A glutamate near the end of a helix marked the edge of the site, placing a negative charge beside a patch of phenylalanine, isoleucine, leucine and alanine side chains. It belonged to the target, the ATP-dependent Clp protease adapter protein ClpS from the Rhizobium/Agrobacterium group. The binder was a nanobody of 121 residues. All structures and binding effects described here were computed, and none was measured.

Target sequence: MPQKVIVGQPKVKTRPKLEQPRLYKVILTNDDYTPREFVTIVLKAVFRMSEETGNRVMMTAHRFGSAVVVVCTKDIAETKSTEANDLAKEAGFPLLFTIEPEE

Starting nanobody: DVQLVESGGGLVQPGGSLRLSCAASGFTFSTAIMGWFRQAPGKEREFIGAIIIRTGKAYYEVSEKGRFTISRDNSKNTLYLQMNSLRPEDTAVYYCAAFARPSGQPSYAYWGQGTLVTVSS

Here is the predicted structure of the unmutated complex.
Amino acid sequence: MPQKVIVGQPKVKTRPKLEQPRLYKVILTNDDYTPREFVTIVLKAVFRMSEETGNRVMMTAHRFGSAVVVVCTKDIAETKSTEANDLAKEAGFPLLFTIEPEE
Amino acid sequence: DVQLVESGGGLVQPGGSLRLSCAASGFTFSTAIMGWFRQAPGKEREFIGAIIIRTGKAYYEVSEKGRFTISRDNSKNTLYLQMNSLRPEDTAVYYCAAFARPSGQPSYAYWGQGTLVTVSS
């Protein structure tokens, strides 16, 4: 009498412990041509900063050449930096947001 | 020459509504990004919101959620601010701004002269 051999699922696996998704910095690079008010508009509209925080980030970029705007997942960093860069392109300013992995 | 002329300000009672207009000339309206700002007496100028004229997509200061709407009419080269549920704290001079490139010139910030809104009984 053949015994039905149940090939058991291997027990499992617990899901592999996922590495936390690598976070990305969104970086604002200083330039000498974009009006301060426009920089602040982009920081408030795209990154939802208060006026105080937006001014501080803008002044950091001015003083040090660049500033970290936000740290987030790669998808959000790409979406937000693209949205910000598109606003700058529409207005004809060289304002630039880039992303890079957080160490 | 870039010109931005705001109009539609005035006295309105609390809870009321008002629509401001900003008539623009001297640049290609459809390529601009435009915004509304206000300045209350004794305070710094504050951002209300901005719009990409070509697409009509608007962005608002987080604290102005839901009461103000920015729009434009490309056929009239005019930017609008619809303000609803007005409060005495909304009393200010309202300015439009354009971030635009006039023909043969670099991109600049251009400002209107402002229109006064007073919210009072």

Residues were numbered sequentially along each chain, without an antibody numbering scheme. In the starting model, binder Ile33, Phe37, Phe47 and Phe99 covered the hydrophobic surface around target Phe38, Ile41, Leu87 and Phe93. Binder Arg54 and Lys57 formed salt bridges with target Glu90 and Glu83, respectively, and CDR3 lay against the target loop holding Gly92.

The first variant, I33W, changed a CDR1 isoleucine that nestled among target Phe38, Leu87, Glu90 and Ala91. With I33W in place, the binder was predicted to underperform the starting design, which remained the running best. The variant could not be placed reliably on the target. An indole ring was probably too bulky for the space that isoleucine filled.

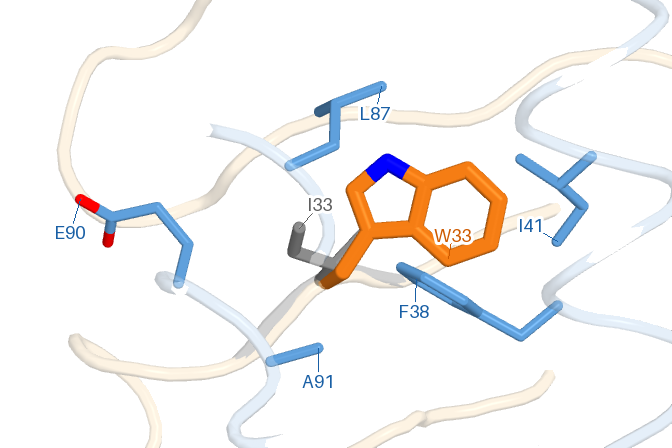
I33W laid onto the earlier pose, with the old side chain gray, the new one orange, and target Phe38, Ile41, Leu87, Glu90 and Ala91 blue. Only one of the repeated predictions is pictured each time, with dashes for its possible hydrogen bonds; the discussion ignores those that don't recur across predictions.

Y108S replaced a CDR3 tyrosine that only grazed target Pro35 and Phe93. The model suggested that Y108S enhanced recognition of the target, and it became the running best. Ser108 still brushed Phe93. Elsewhere, binder Phe37 gained contact with target Glu37 and binder Ala50 with target Ile41, while binder Ser107 lost its hydrogen bond to the backbone of target Gly92. Removing a large ring that contributed little may have let the neighboring surface settle closer.

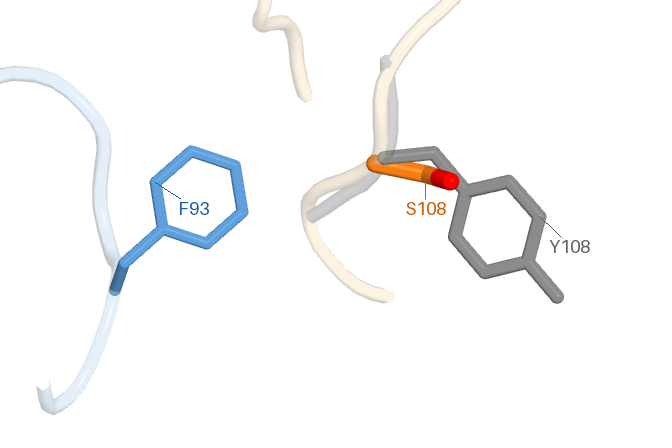
Y108S beside target Phe93.

Next came A109P, at a CDR3 alanine that rested against target Pro35. This change tended to worsen predicted binding severely and was dropped. No dependable pose emerged. Proline restricts the backbone and lacks an amide hydrogen, so it may have distorted the end of CDR3.

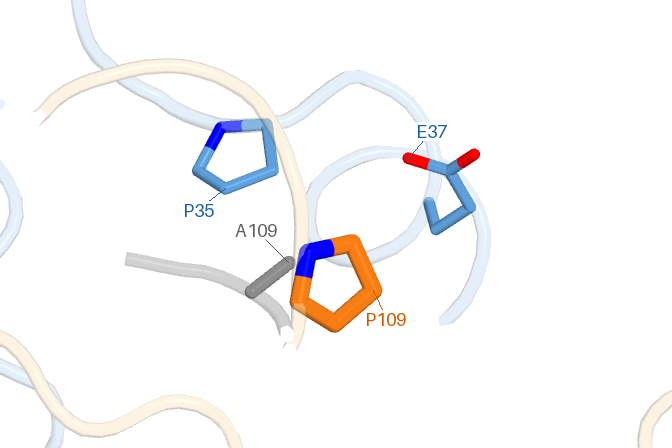
A109P with target Pro35 and Glu37.

T31S/S103P altered a CDR1 threonine at the fringe of target Glu90 and a CDR3 serine with no persistent target contact. Predicted affinity improved over the running best, and both changes were carried forward. Ser31 remained marginal to Glu90 and Pro103 made no lasting contact, so the contacts did not explain the gain. Proline might have stiffened the loop in a useful shape, but neither change was tested alone.

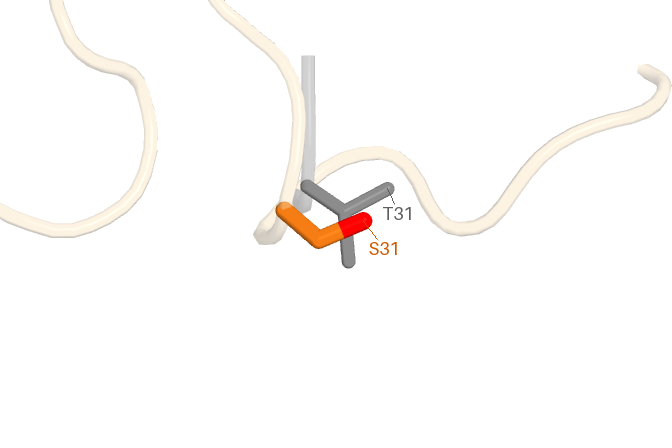
T31S, with no target residue near enough to be drawn.

S107D changed a CDR3 serine that, in the running best, hydrogen-bonded to the backbone of target Ala91 and Gly92 and lay against Gly92 and Phe93. Its computed effect on binding was a large reduction, so serine stayed. The variant had no trustworthy pose. A serine hydroxyl can donate a hydrogen bond to a backbone carbonyl, whereas a charged aspartate cannot and would probably be repelled there.

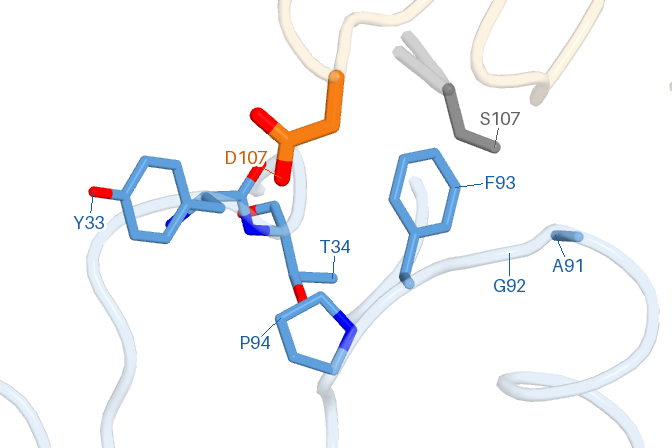
S107D laid onto the earlier pose, among target Tyr33, Thr34, Ala91, Gly92, Phe93 and Pro94.

S107N put a neutral amide in place of the same serine, against target Ala91, Gly92 and Phe93. With S107N in place, the binder fell far below the running best in the predictions, and the change was discarded. Its placement was again uncertain. Because asparagine is uncharged and can donate hydrogen bonds, the result suggested that size and geometry mattered here as well as charge.

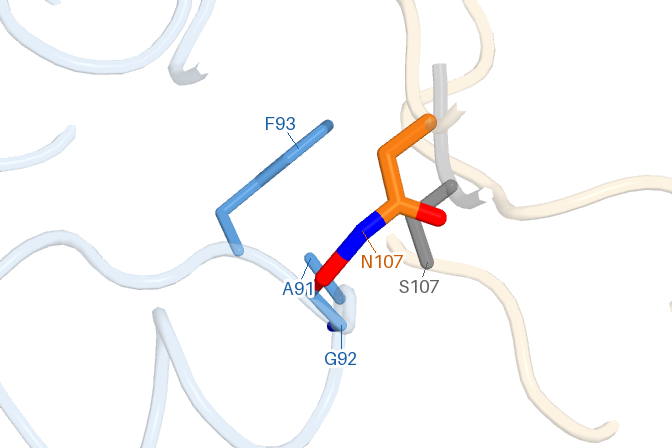
S107N next to target Ala91, Gly92 and Phe93.

Y59V replaced a CDR2 tyrosine that lay across target Ala45 and Leu87 and hydrogen-bonded to target Glu83. The model suggested that Y59V hindered recognition, and it was not kept. Val59 touched target Lys44 and Ala45 but reached neither Leu87 nor Glu83. Binder Ile33 lost target Glu90 and Ala91, and binder Phe37 lost target Ile41. Binder Arg54 and Phe99 gained packing against target Glu90 and Pro35, respectively, while binder Glu61 came near the like charge of target Glu51. The short side chain apparently could not span the site, and the interface shifted.

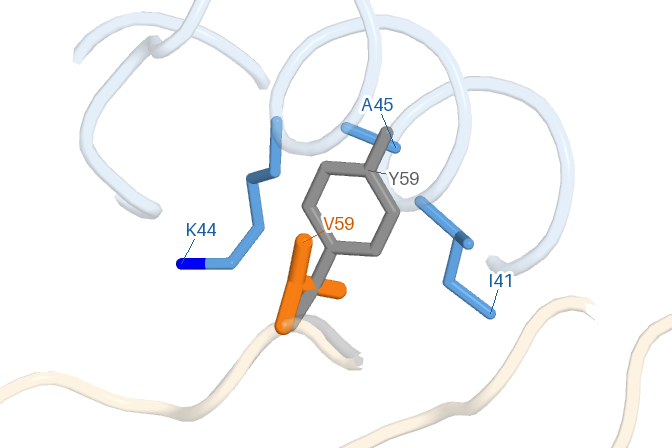
Y59V with target Ile41, Lys44 and Ala45, the old binder laid onto the new pose.

Y59M offered a long, flexible side chain in place of the tyrosine that linked target Ala45, Leu87 and Glu83. It tended to worsen modelled binding greatly, and the running best stood. Met59 retained only Ala45, and binder Ile33 came away from target Glu90. Length and hydrophobicity seemed a poor substitute for a rigid ring tipped with a hydroxyl.

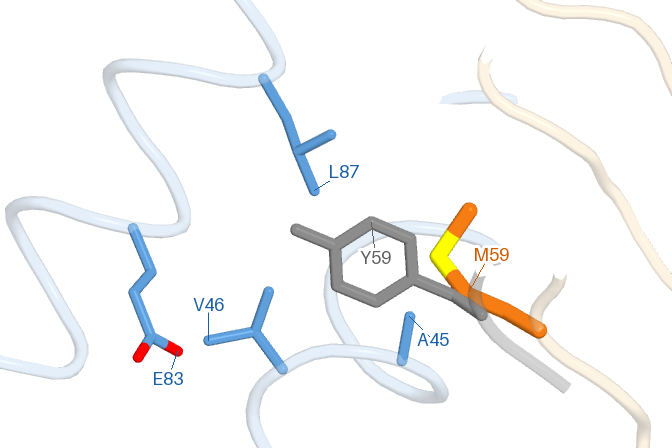
Y59M among target Ala45, Val46, Glu83 and Leu87.

A50F/Y59I paired another change at that tyrosine with enlargement of a CDR2 alanine that touched target Ile41. Predicted affinity diminished sharply versus the running best, and neither change was retained. The model did not settle on a pose. Phenylalanine may have crowded Ile41 while isoleucine gave up the hydrogen bond to Glu83, but their shares of the loss could not be separated.

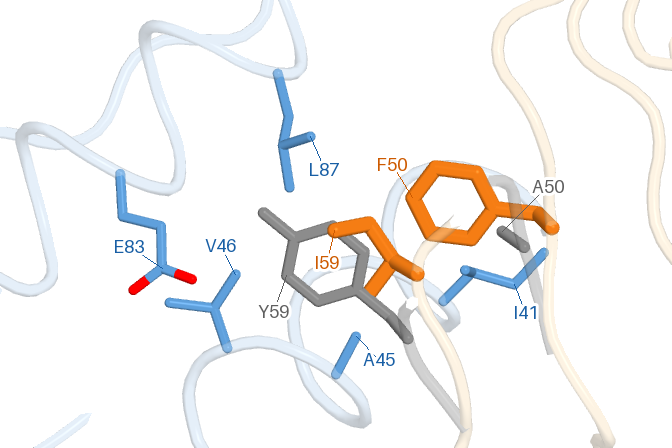
A50F/Y59I with target Ile41, Ala45, Val46, Glu83 and Leu87.

S108Y/A109L restored tyrosine where binder Ser108 skimmed target Pro35 and Phe93, and enlarged the alanine that rested on Pro35. The expected effect on binding, judged against the running best, was a large reduction, and the pair was dropped. No reliable contacts could be read. Tyrosine had already ranked below serine at position 108, and leucine may have added crowding near Pro35, although its own effect was not isolated.

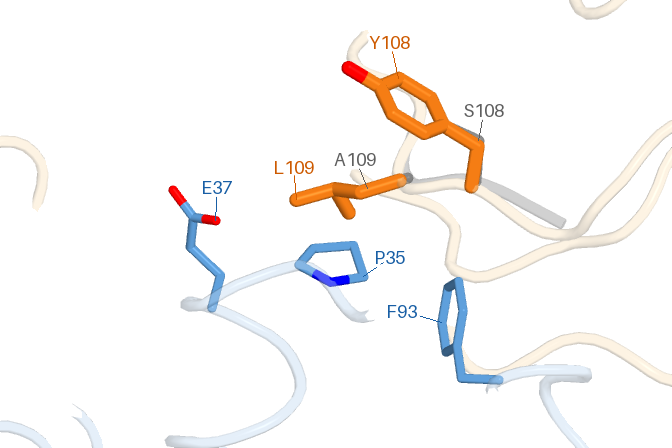
S108Y/A109L near target Pro35, Glu37 and Phe93.

Y59T put a short, hydroxyl-bearing residue where tyrosine had contacted target Ala45, Leu87 and Glu83. With Y59T in place, the binder was predicted to underperform the running best, so tyrosine stayed. Thr59 touched only Ala45, its hydroxyl presumably too close to the backbone to reach Glu83. Valine, methionine and threonine had all lost Leu87 and Glu83, though the contacts did not explain why methionine fared worst of these.

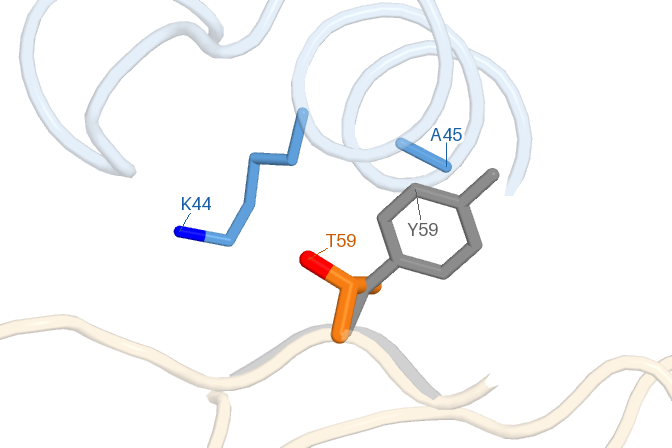
Y59T with target Lys44 and Ala45, the old binder laid onto the new pose.

I52L moved the branch point of a CDR2 side chain that leaned on target Leu87 and Glu90. The model suggested that I52L enhanced recognition, and it became the running best. Leu52 kept Glu90 but no longer touched Leu87, so added contact did not account for the gain. Leucine may simply have fitted this edge of the interface with less strain.

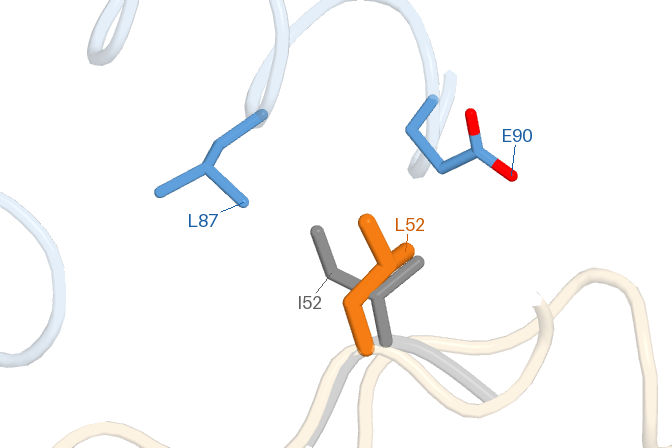
I52L beside target Leu87 and Glu90.

L52V/A109V shortened that leucine, which lay against target Glu90, and enlarged the CDR3 alanine on target Pro35. The pair tended to improve computed binding, and both changes were carried forward. Val52 still met Glu90 and Val109 still met Pro35, while binder Phe37 lost contact with target Glu37. Valine might have covered the proline ring more fully than alanine had, but the gain could have come from either position or both.

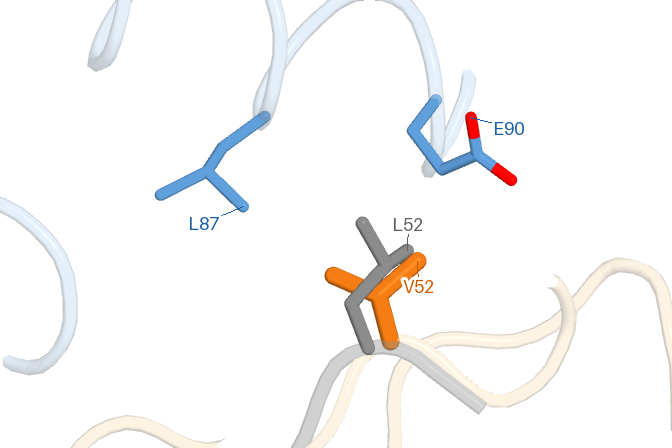
L52V with target Leu87 and Glu90.

R54Y/S107W replaced the CDR2 arginine that formed a salt bridge with target Glu90, along with the serine that now hydrogen-bonded to the backbone of target Ala91 and lay against Gly92 and Phe93. Predicted affinity diminished greatly versus the running best, and the variant was set aside. Its position on the target was unresolved. The earlier results at position 107 made tryptophan a plausible cause, though the pair also removed a favorable charge.

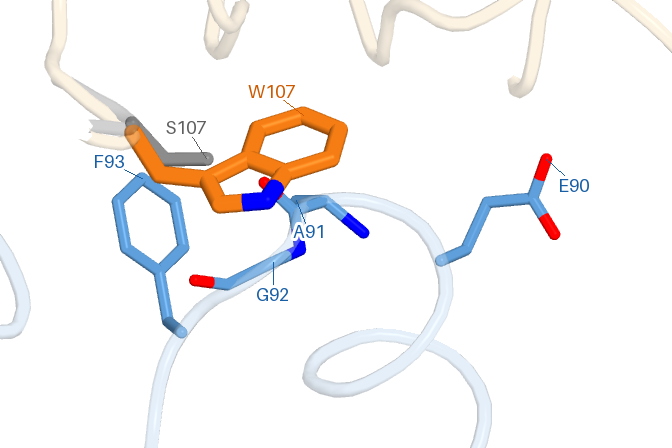
S107W laid onto the earlier pose, near target Glu90, Ala91, Gly92 and Phe93.

I33Q introduced a polar amide where the CDR1 isoleucine contacted target Phe38, Leu87, Glu90 and Ala91. Its modelled effect on binding was a large reduction, and isoleucine was retained. No convincing pose was found. Burying an amide in this mostly nonpolar hollow would probably cost hydrogen bonds to water without replacing them. Together with I33W, this pointed to a need for both moderate size and hydrophobicity.

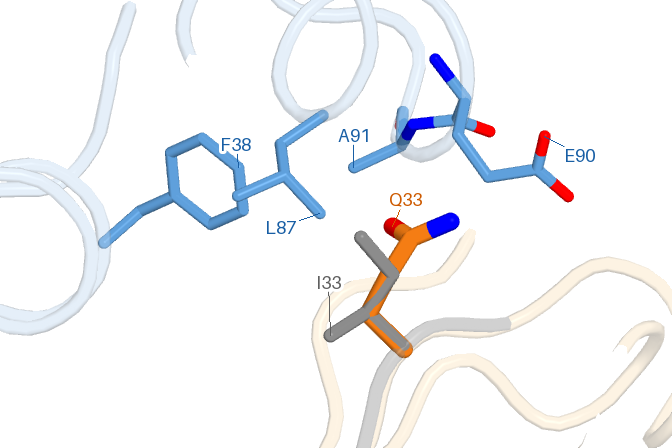
I33Q laid onto the earlier pose, among target Phe38, Leu87, Glu90 and Ala91.

R54Y was then tried alone, replacing the arginine paired with target Glu90. With R54Y in place, the binder underperformed the running best in the predictions, and arginine stayed. Tyr54 made only glancing contact with Glu90, so the lost salt bridge was the likely cause. The decline was milder than that of R54Y/S107W, implying that tryptophan had carried a penalty of its own.

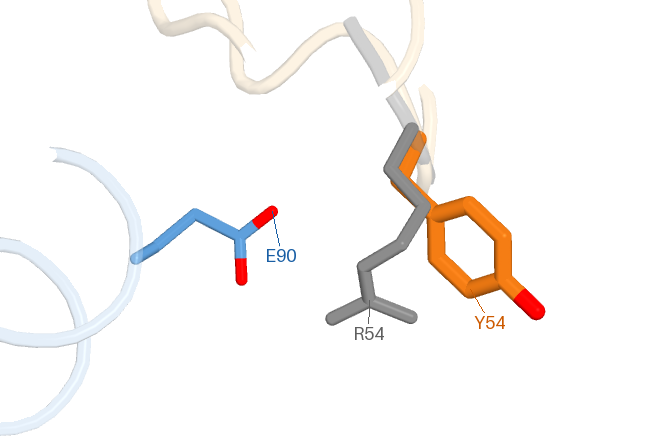
R54Y beside target Glu90.

V52M/F99I changed the CDR2 valine on target Glu90 and the CDR3 phenylalanine seated among target Glu37, Phe38, Ile41 and Phe93. The model suggested that the pair strongly hindered recognition, and it was not adopted. Met52 touched target Leu87 and Glu90, while Ile99 kept Phe38 and Phe93 and gained Ala91 but lost Glu37 and Ile41. Binder Val109 picked up target Glu37, whereas binder Ile33, Ala50 and Glu61 lost target Phe38, Ile41 and Lys44, respectively. Removing the central ring plausibly loosened the surrounding packing, although methionine could also have contributed.

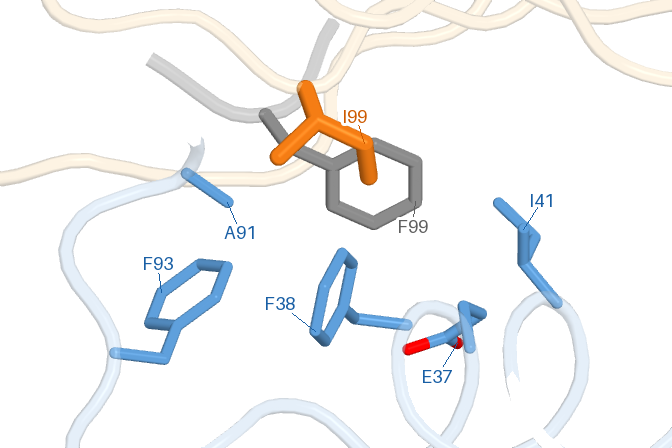
F99I among target Glu37, Phe38, Ile41, Ala91 and Phe93.

S107M placed a flexible, nonpolar chain where serine bonded to the backbone of target Ala91 and touched Gly92 and Phe93. It tended to worsen predicted binding by a wide margin and was dropped. Met107 touched only Phe93, the hydrogen bond was gone, and binder Glu61 lost contact with target Lys44. Like the other replacements here, methionine was larger than serine and lacked its hydroxyl, which probably prevented a close fit to the loop.

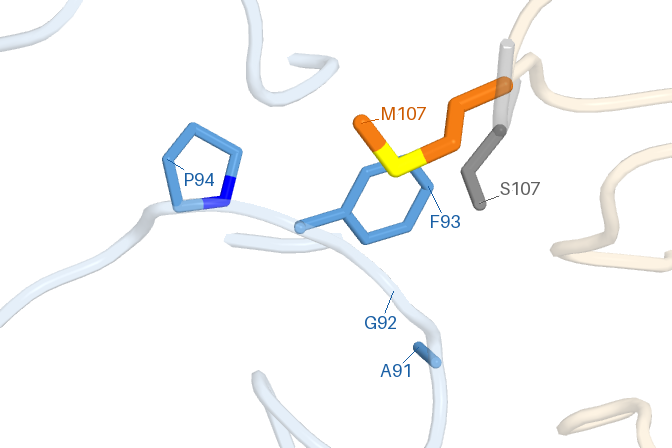
S107M with target Ala91, Gly92, Phe93 and Pro94.

The best design overall was the one reached with L52V/A109V. It differed from the start by T31S/I52V/S103P/Y108S/A109V, ranked far above it in predicted binding, and had a confidently modelled interface.

Final nanobody: DVQLVESGGGLVQPGGSLRLSCAASGFTFSSAIMGWFRQAPGKEREFIGAIVIRTGKAYYEVSEKGRFTISRDNSKNTLYLQMNSLRPEDTAVYYCAAFARPPGQPSSVYWGQGTLVTVSS

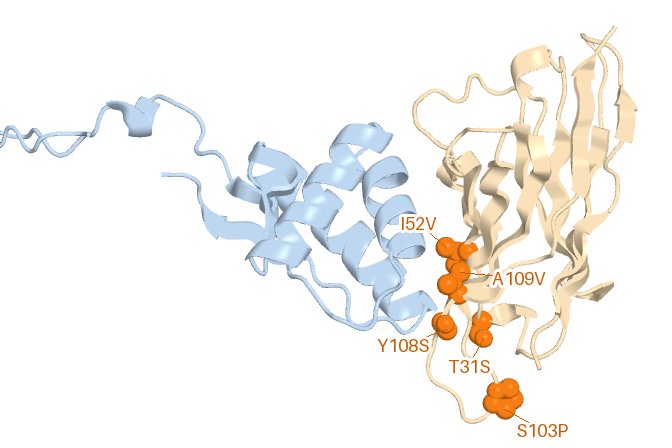
The whole final complex, with the target pale blue, the binder pale orange, and side chains that differ from the start as orange spheres.

The predictions favored a binder with a closely fitted hydrophobic center. Position 33 called for a medium-sized aliphatic residue, isoleucine, against target Phe38, Leu87 and Ala91. Binder Phe99 spanned target Glu37, Phe38, Ile41 and Phe93, although the case for its ring rested on a paired change. Binder Phe37, Phe47 and the small Ala50 surrounded target Ile41.

Around that center, the predictions favored polar groups with the appropriate reach: tyrosine at binder position 59 to cover target Ala45 and Leu87 and bond to Glu83, arginine at 54 to pair with target Glu90, and serine at 107 to bond to the backbone of target Ala91. At the margins they preferred serine to tyrosine at 108, and compact valines at 52 and 109 when introduced together. Binder Ser31 and Pro103 were likewise supported only as a pair. The changes to avoid, by these predictions, were a bulky or polar residue at 33, anything larger than serine at 107, loss of the tyrosine at 59 or the positive charge at 54, and proline at 109. Variants that added bulk at 50, or at 108 and 109 together, also fared poorly, though only in combinations that left the cause unresolved.